User: This site poses a mixed chemical problem. Oily side chains lie beside acidic ones, with a few basic ones close by, so a binder has to cover grease without stranding charge. The target is the beta subunit of archaeal translation initiation factor 2, and the binder is a small three-helix protein. Here are the two sequences.

Target sequence: MMEYDDLVKRMEKLLPGKGEEKTRFEVPKVKGRIQGKKTMIINLKAIADFLDRDEKLLLKFLLKELGTKAIKESTHYVLTGKFSAQLINEKIDKFVNEFVKCRECKKPDTKMTKHDRINSIKCMACGAKYPIRI
Starting binder: GKRERMIKEYERVILLLKRIARKFRSPEIFARYKFLKKQLKKYRNDLKKFKKILMKNMRKALETVDEIKAQ

Co-folded model of the target and the binder:
């Protein structure tokens, strides 16, 4: 049975030095289809989990950007209106650039925190912390 | 103190899991990262128990990586 220190060393060996992280942050593309006058999204949770962000927060941002509303059906969302995957991905990229990537170092190793109704980003890579409005 | 130093160490190790999950595109490892974040908050006053939980999840994450590499 491996000891704690051996496990940590093995995990660290899976991660290269400083350079490789910049090529590994690829946000999953939205999956879904247009059905009549509505748009189905089936993987919003997976995208939010990858971004380490609240699914409801990501959804709220997306709906505001698209000017629409949604209902949750089982494990997917149904948006009113026809929206291409390209358009939806563009709005998700906007979310990532504004609220996931650090404003200072641009690395995505960030957390969103809320204190006294103020949302903030804390970067775990460079230590920057700043307020945001979402 | 010693407790706060250990909490910082465990937070660092938990973040390694997040980075590994991204590198290997593994939802399972990412789920372990999220689980361990919650467990550290829950067991801040019982770090011996948390360490056991952490090590179990570290071993399973490494097994998942080995399986991915074997494909």
């Amino acid at each position: 049975m491996m000891e704690y220190d051996d496990l940590v060393k093995r995990m660290e060996k899976l991660l290269p030095g400083k350079g490789e992280e910049k090529t590994r942050f690829e946000v999953p593309k939205v999956k879904g289809r247009i059905q009549g006058k509505k748009t189905m999204i089936i993987n919003l949770k997976a995208i939010a989990d990858f971004l380490d962000r609240d699914e409801k927060l990501l959804l709220k941002f997306l709906l505001k950007e698209l000017g629409t509303k949604a209902i949750k059906e089982s494990t997917h969302y149904v948006l009113t209106g026809k929206f291409s995957a390209q358009l939806i991905n563009e709005k998700i990229d906007k979310f990532v650039n504004e609220f996931v990537k650090c404003r200072e170092c641009k690395k995505p190793d960030t957390k969103m925190t809320k204190h006294d109704r103020i949302n903030s980003i804390k970067c775990m890579a460079c230590g920057a912390k700043y307020p945001i409005r979402i | 103190g010693k407790r706060e130093r250990m909490i910082k160490e465990y937070e660092r190790v938990i973040l390694l899991l997040k980075r590994i999950a991204r590198k290997f595109r593994s939802p399972e490892i990412f789920a372990r990262y999220k689980f361990l974040k919650k467990q550290l908050k829950k067991y801040r006053n019982d770090l011996k128990k948390f360490k056991k939980i952490l090590m179990k999840n570290m071993r399973k994450a490494l097994e998942t990586v080995d399986e991915i590499k074997a494909q």

What should I know before we change anything?

Reply: Every verdict on binding here comes from a computed estimate of the interface, and the structures are modelled too; nothing has been measured. In the starting model, the binder's helix 1 and helix 3 cover the target's Tyr4, Leu7, Val8, Met11 and Leu14. Its helix 2 faces the target's Asp49, Phe50 and Asp52. The starting binder is our first template, and a change is kept only if it is predicted to improve on the template.

User: Start with helix 2 and make Y33W and K37I together. The binder's Tyr33 hydrogen-bonds to and packs against the target's Asp52, and Lys37 forms a salt bridge with the same residue. Is this design predicted to bind less well than the template?

Reply: No, comparable binding is predicted, so the template stays. Trp33 still packs against Asp52 but loses the hydrogen bond, and Ile37 has no steady contact with the target. Perhaps the loss is tolerated because the binder's Lys18 also pairs with Asp52.

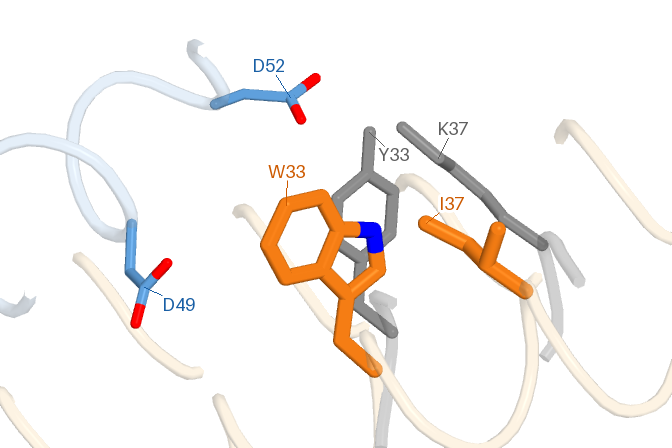
The binder's Y33W and K37I near the target's Asp49 and Asp52, with old side chains in gray, new ones in orange and target residues in blue. Each close-up shows one of several predicted models, with close polar atoms joined by dashes; the description keeps to bonds found in a majority of the models.

User: Now helix 1, with E9S and R22I. Glu9 hydrogen-bonds to the target's Tyr4. Arg22 lies against the target's Phe25 and Phe50, hydrogen-bonds to the backbone of Phe50 and forms a salt bridge with Asp109. Is the binder predicted to be worse with both changes?

Reply: No, it is predicted to bind about the same, and the template is unchanged. Ser9 only grazes Tyr4. Ile22 keeps the packing on Phe25 and Phe50 but gives up every polar contact. That retained oily contact may cushion the loss, though the pair can't tell us what either change does alone.

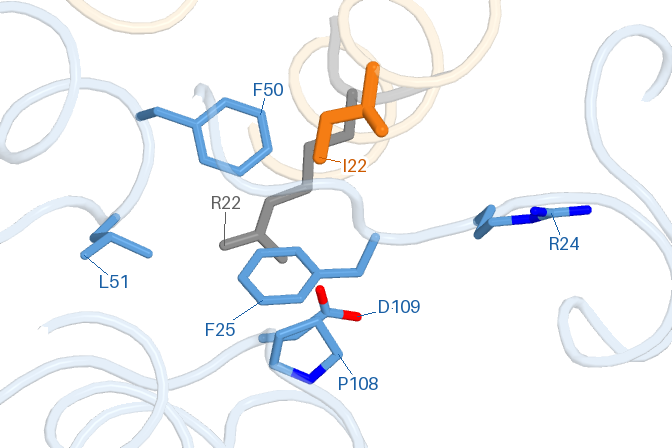
The binder's R22I beside the target's Arg24, Phe25, Phe50, Leu51, Pro108 and Asp109.

User: Next is Y10F, also in helix 1. The binder's Tyr10 packs against the target's Tyr4. With the hydroxyl gone, is predicted binding tightened or loosened?

Reply: Seemingly neither, so Tyr10 stays in the template. Phe10 packs against Tyr4 just as the tyrosine did. The likely reading is that the aromatic ring matters here more than the hydroxyl.

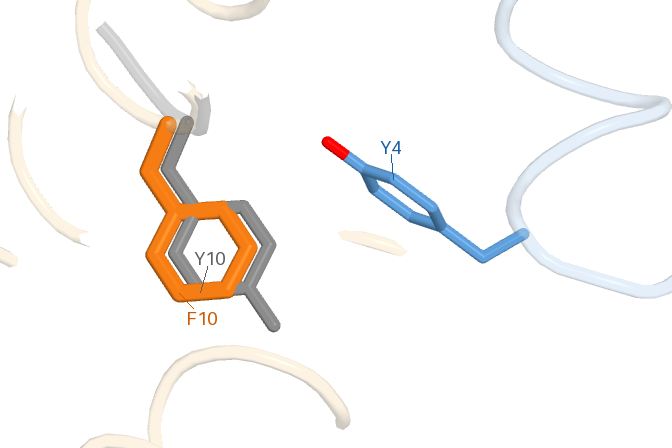
The binder's Y10F against the target's Tyr4.

User: Then K69V, near the end of helix 3, where the binder's Lys69 makes only glancing contact with the target's Leu14. Would predicted binding get stronger?

Reply: No, it is expected to stay about the same, and the template stands. Val69 has no steady contact with the target. A residue that contributed so little at the interface probably had little to lose.

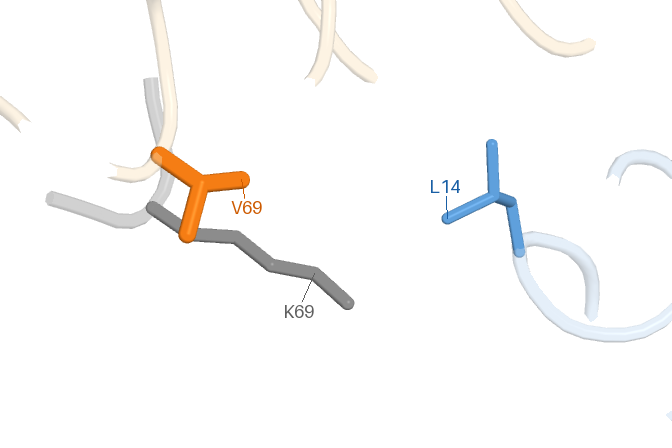
The binder's K69V near the target's Leu14.

User: Also in helix 3, the binder's Asp66 forms a salt bridge with the target's Arg10. Is D66E, which keeps the charge on a longer side chain, a predicted improvement over the template?

Reply: No, it is predicted to be on par, so Asp66 remains. Glu66 comes only loosely near Arg10, and the salt bridge is no longer seen. Keeping the negative charge is evidently not enough to keep the pairing in the model, yet losing the pairing seems to cost little.

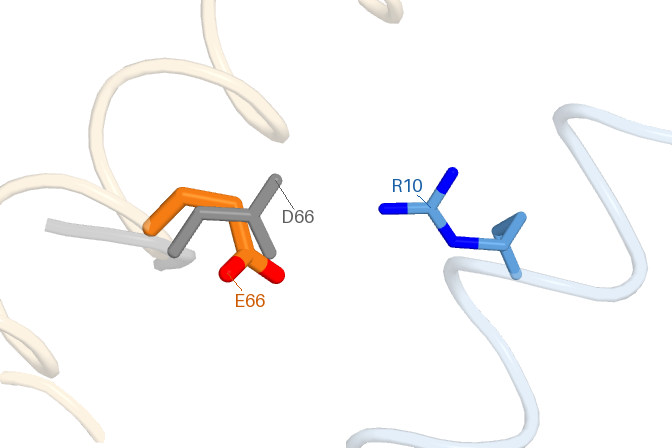
The binder's D66E near the target's Arg10.

User: What if the charge goes entirely, with D66L? The old contact is the same salt bridge to the target's Arg10. Would the binder be predicted to bind better or worse?

Reply: Neither; it should be similar, and the template again stays put. Leu66 has no steady contact with the target. Together with D66E, this suggests that the salt bridge to Arg10 adds little to predicted binding.

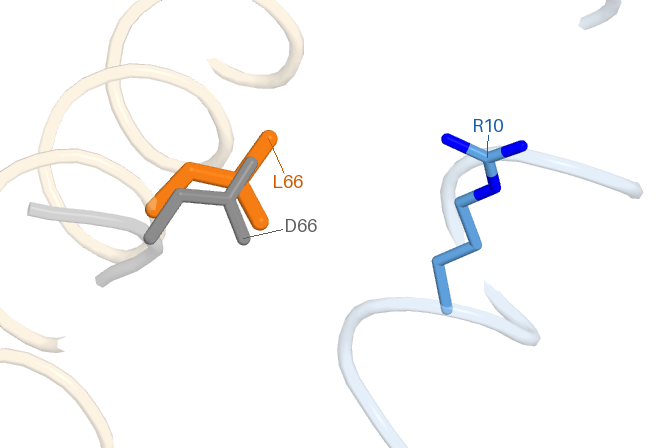
The binder's D66L near the target's Arg10.

User: Back to helix 2 for F30M. The binder's Phe30 packs against the target's Asp49, Phe50 and Asp52. Is the predicted binding weaker than the template's?

Reply: No; better binding is predicted, and F30M is carried forward. Met30 packs on Asp49 and Phe50 but no longer on Asp52. Nearby, the binder's Lys34 now packs on Asp49, and Arg22 gains a hydrogen bond to the backbone of Leu51 while losing its salt bridge with Asp109. A flexible, oily methionine may suit this spot better than a rigid ring.

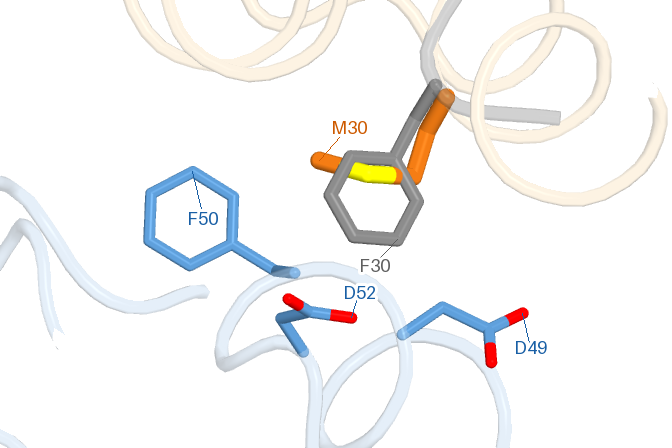
The binder's F30M beside the target's Asp49, Phe50 and Asp52.

User: With Met30 in the template, try K34N. The binder's Lys34 packs against the target's Asp49 and forms a salt bridge with it, though it also sits close to the target's Lys45, a like charge. Is the binder predicted to be worse after the change?

Reply: Yes, it is predicted to bind worse, so Lys34 stays. Asn34 touches Asp49 and Asp52 only lightly. Asparagine is shorter and neutral, so the likely cost is the lost charge pairing with Asp49, which seems to outweigh any relief from Lys45.

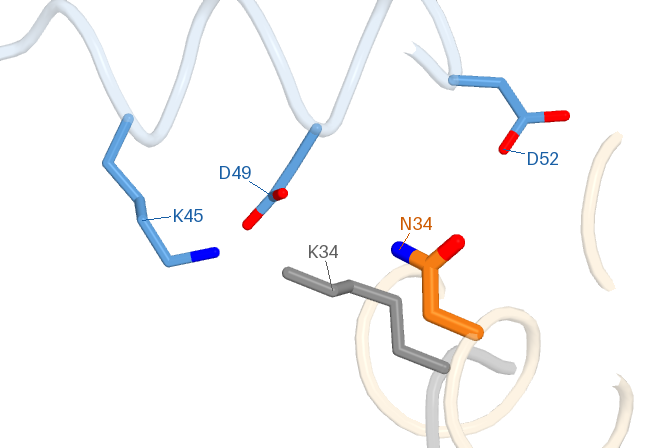
The binder's K34N near the target's Lys45, Asp49 and Asp52.

User: In the middle of helix 1, the binder's Ile20 packs against the target's Met11, Leu14 and Leu15. With I20W, is predicted binding tightened or loosened?

Reply: Loosened, by the look of it, and Ile20 is retained. Trp20 keeps all three packing contacts and even adds a hydrogen bond to the backbone of Met11. But the binder's Phe24 loses its packing on Leu14, Met58 on Tyr4 and Leu62 on Met11. The larger side chain probably crowds its neighbors.

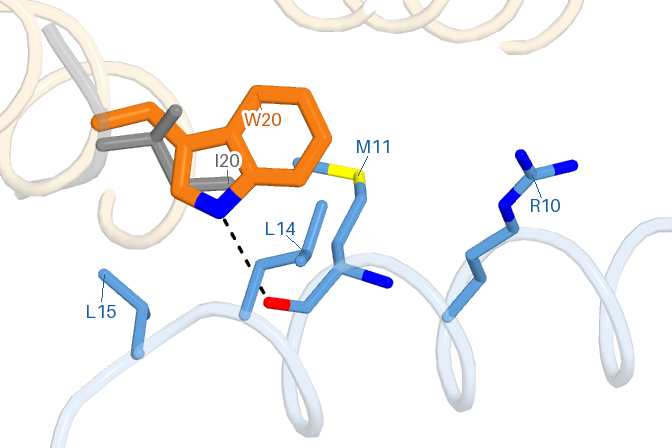
The binder's I20W beside the target's Arg10, Met11, Leu14 and Leu15.

User: Now Y10H and R22L together. The binder's Tyr10 packs against the target's Tyr4. Arg22 packs on Phe25 and Phe50 and hydrogen-bonds to the backbone of Phe50, Leu51 and Pro108. Would predicted binding get stronger?

Reply: No, it is predicted to weaken instead, and by a large margin, so neither change is kept. His10 hardly reaches Tyr4. Leu22 still packs on Phe25 and Phe50 but has none of the hydrogen bonds, and the binder's Met30 loses its contact with Asp49. Both positions give something up, and this design can't divide the blame between them.

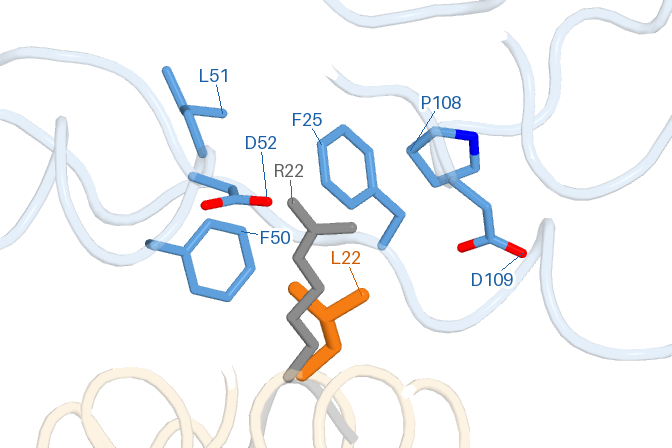
The binder's R22L near the target's Phe25, Phe50, Leu51, Asp52, Pro108 and Asp109.

User: In the loop after helix 1, the binder's Arg25 packs against the target's Glu26 and pairs with its charge. Is R25F a predicted improvement over the template?

Reply: Yes, a predicted improvement, and R25F joins F30M in the template. Phe25 gives up the salt bridge but still packs on Glu26 and also reaches the target's Phe50. The added aromatic contact is a plausible reason for the gain.

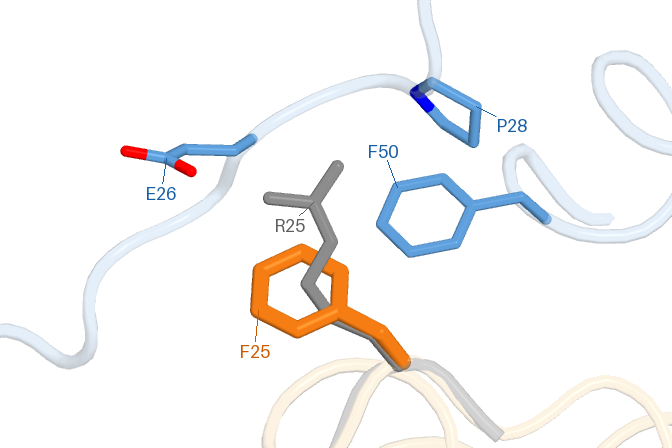
The binder's R25F near the target's Glu26, Pro28 and Phe50.

User: Does the new template change the answer for K34N? The binder's Lys34 still packs on the target's Asp49, forms a salt bridge with it and sits near Lys45. Would the binder be predicted to bind better or worse?

Reply: Worse, apparently, and this time the prediction is far worse, so the lysine stays. Asn34 does pack on Asp49 here, but it can't form the salt bridge. Since contact alone doesn't rescue the design, the positive charge is probably what counts.

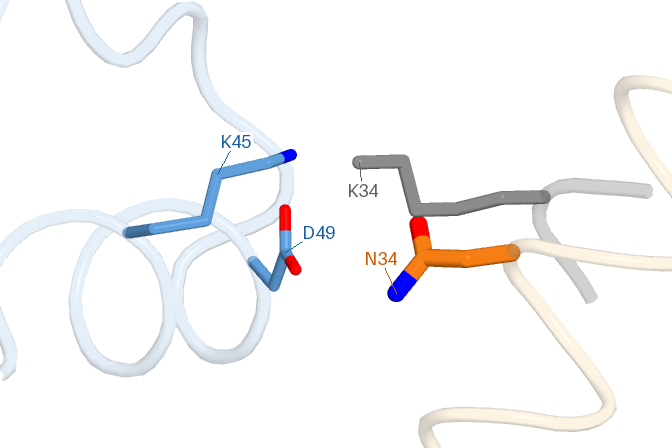
The binder's K34N near the target's Lys45 and Asp49, in the template carrying Phe25.

User: And if position 25 becomes basic again, with F25K? The binder's Phe25 packs on the target's Glu26 and Phe50. Is the predicted binding weaker than the template's?

Reply: Yes, the predicted binding is much weaker, so Phe25 stays. Lys25 packs on Glu26 and forms a salt bridge with it, but the contact with Phe50 is gone. As with the original arginine, pairing with Glu26 seems worth less than an aromatic ring that reaches Phe50.

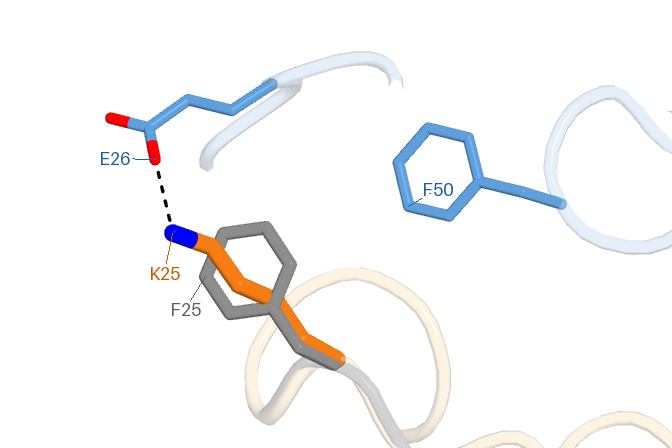
The binder's F25K near the target's Glu26 and Phe50.

User: Would another aromatic help in helix 1? The binder's Arg19 packs against the target's Leu15. Is the binder predicted to be worse after R19F?

Reply: Yes, it is predicted to bind far worse, and Arg19 is kept. Phe19 packs on both Leu15 and Asp109, and the binder's Arg22 gains a salt bridge with Asp109. Against that, Met30 loses its contact with Phe50. These contacts don't fully explain so large a drop.

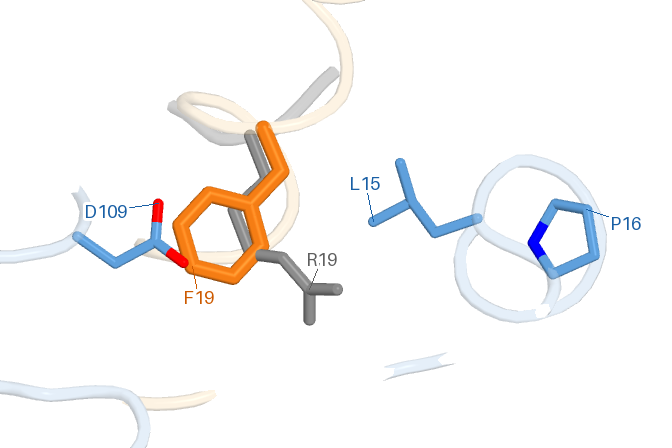
The binder's R19F near the target's Leu15, Pro16 and Asp109.

User: Now K18L in helix 1 with K51P in helix 3. The binder's Lys18 packs on the target's Asp52 and forms a salt bridge with it, while Lys51 packs on Tyr4. Is predicted binding tightened or loosened?

Reply: Tightened, by the look of it, and both changes enter the template. Leu18 still packs on Asp52 without the charge pairing, and Pro51 only skims the target's Met1. The binder's Arg22 regains its salt bridge with Asp109. Lys37 also pairs with Asp52, which may make Lys18's charge dispensable, but the gain can't be assigned to either change.

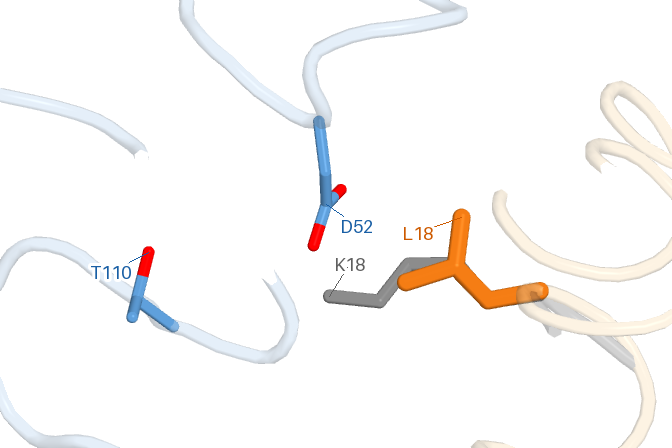
The binder's K18L near the target's Asp52 and Thr110.

User: Test Arg22 alone, then, with R22E. It packs on the target's Phe25 and Phe50, hydrogen-bonds to the backbone of Phe50, Leu51 and Pro108, and forms a salt bridge with Asp109. Would predicted binding get stronger?

Reply: No, it is predicted to weaken instead, and severely, so Arg22 stays. Glu22 loses all those contacts and merely comes near the target's Gly32. The binder's Leu18 and Phe25 also lose their packing on the target. Putting a negative charge where arginine met Asp109 is likely to be unfavorable.

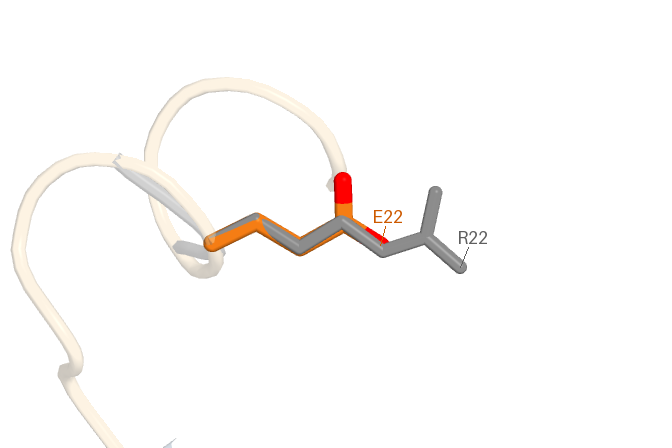
The binder's R22E, with the old binder laid onto the new pose and no target residue close enough to be drawn.

User: Last, R12G in helix 1. The binder's Arg12 forms a salt bridge with the target's Glu12. Is this design a predicted improvement over the template?

Reply: No, it is predicted to be on par, so Arg12 remains. Gly12 has no steady contact with the target, while the binder's Arg19 gains a salt bridge with Asp109. That new pairing may offset the lost one.

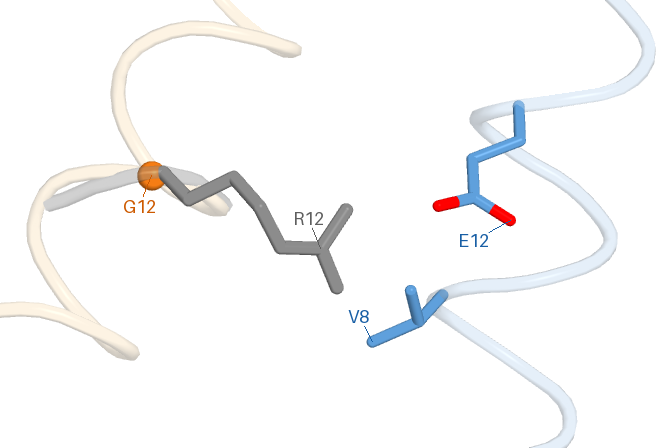
The binder's R12G near the target's Val8 and Glu12.

User: Which design comes out best?

Reply: The template carrying F30M, R25F, K18L and K51P, which is predicted to bind far better than the starting binder.

Best binder: GKRERMIKEYERVILLLLRIARKFFSPEIMARYKFLKKQLKKYRNDLKKFPKILMKNMRKALETVDEIKAQ

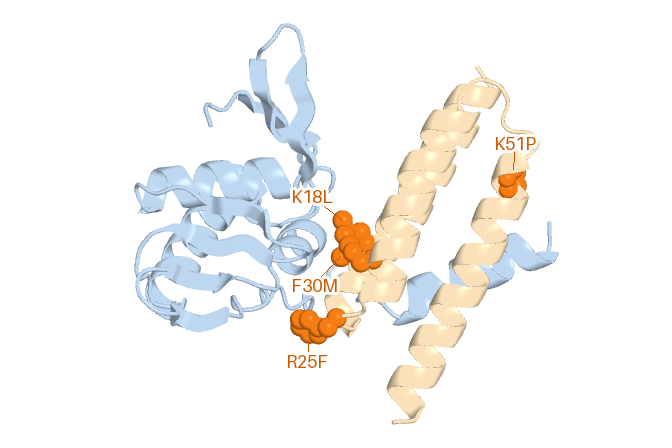
The whole modelled complex, with the target in pale blue, the binder in pale orange and the side chains that differ from the start as orange spheres.

User: So what does this target want from a binder?

Reply: The predictions favor a positive charge at position 34, facing the target's Asp49; asparagine fares poorly there in two templates. They favor arginine at 22, which combines oily packing with polar contacts. Glutamate there looks very unfavorable, while the evidence on isoleucine and leucine is clouded by the changes made alongside them.

At 25 they favor an aromatic side chain that reaches the target's Phe50, over a basic one that pairs with Glu26. At 30, methionine is preferred to phenylalanine. At 20, isoleucine fits the patch formed by Met11, Leu14 and Leu15, and tryptophan seems too large. Arginine is preferred to phenylalanine at 19, for reasons the contacts leave unclear.

Other positions are more forgiving. Phenylalanine can replace tyrosine at 10, and the salt bridges from 12 and 66 appear dispensable when removed singly. Leucine at 18 and proline at 51 are favored only as a pair. The binder's Leu16, Leu17, Met55, Met58 and Leu62 cover much of the target's oily surface in the model, but none was varied, so their importance is an inference.

What to avoid, then, is a negative charge at 22, the loss of the positive charge at 34, and bulk at 20 that displaces its neighbors. Nor should every salt bridge be assumed to earn its place: here, the predictions reward some and are indifferent to others.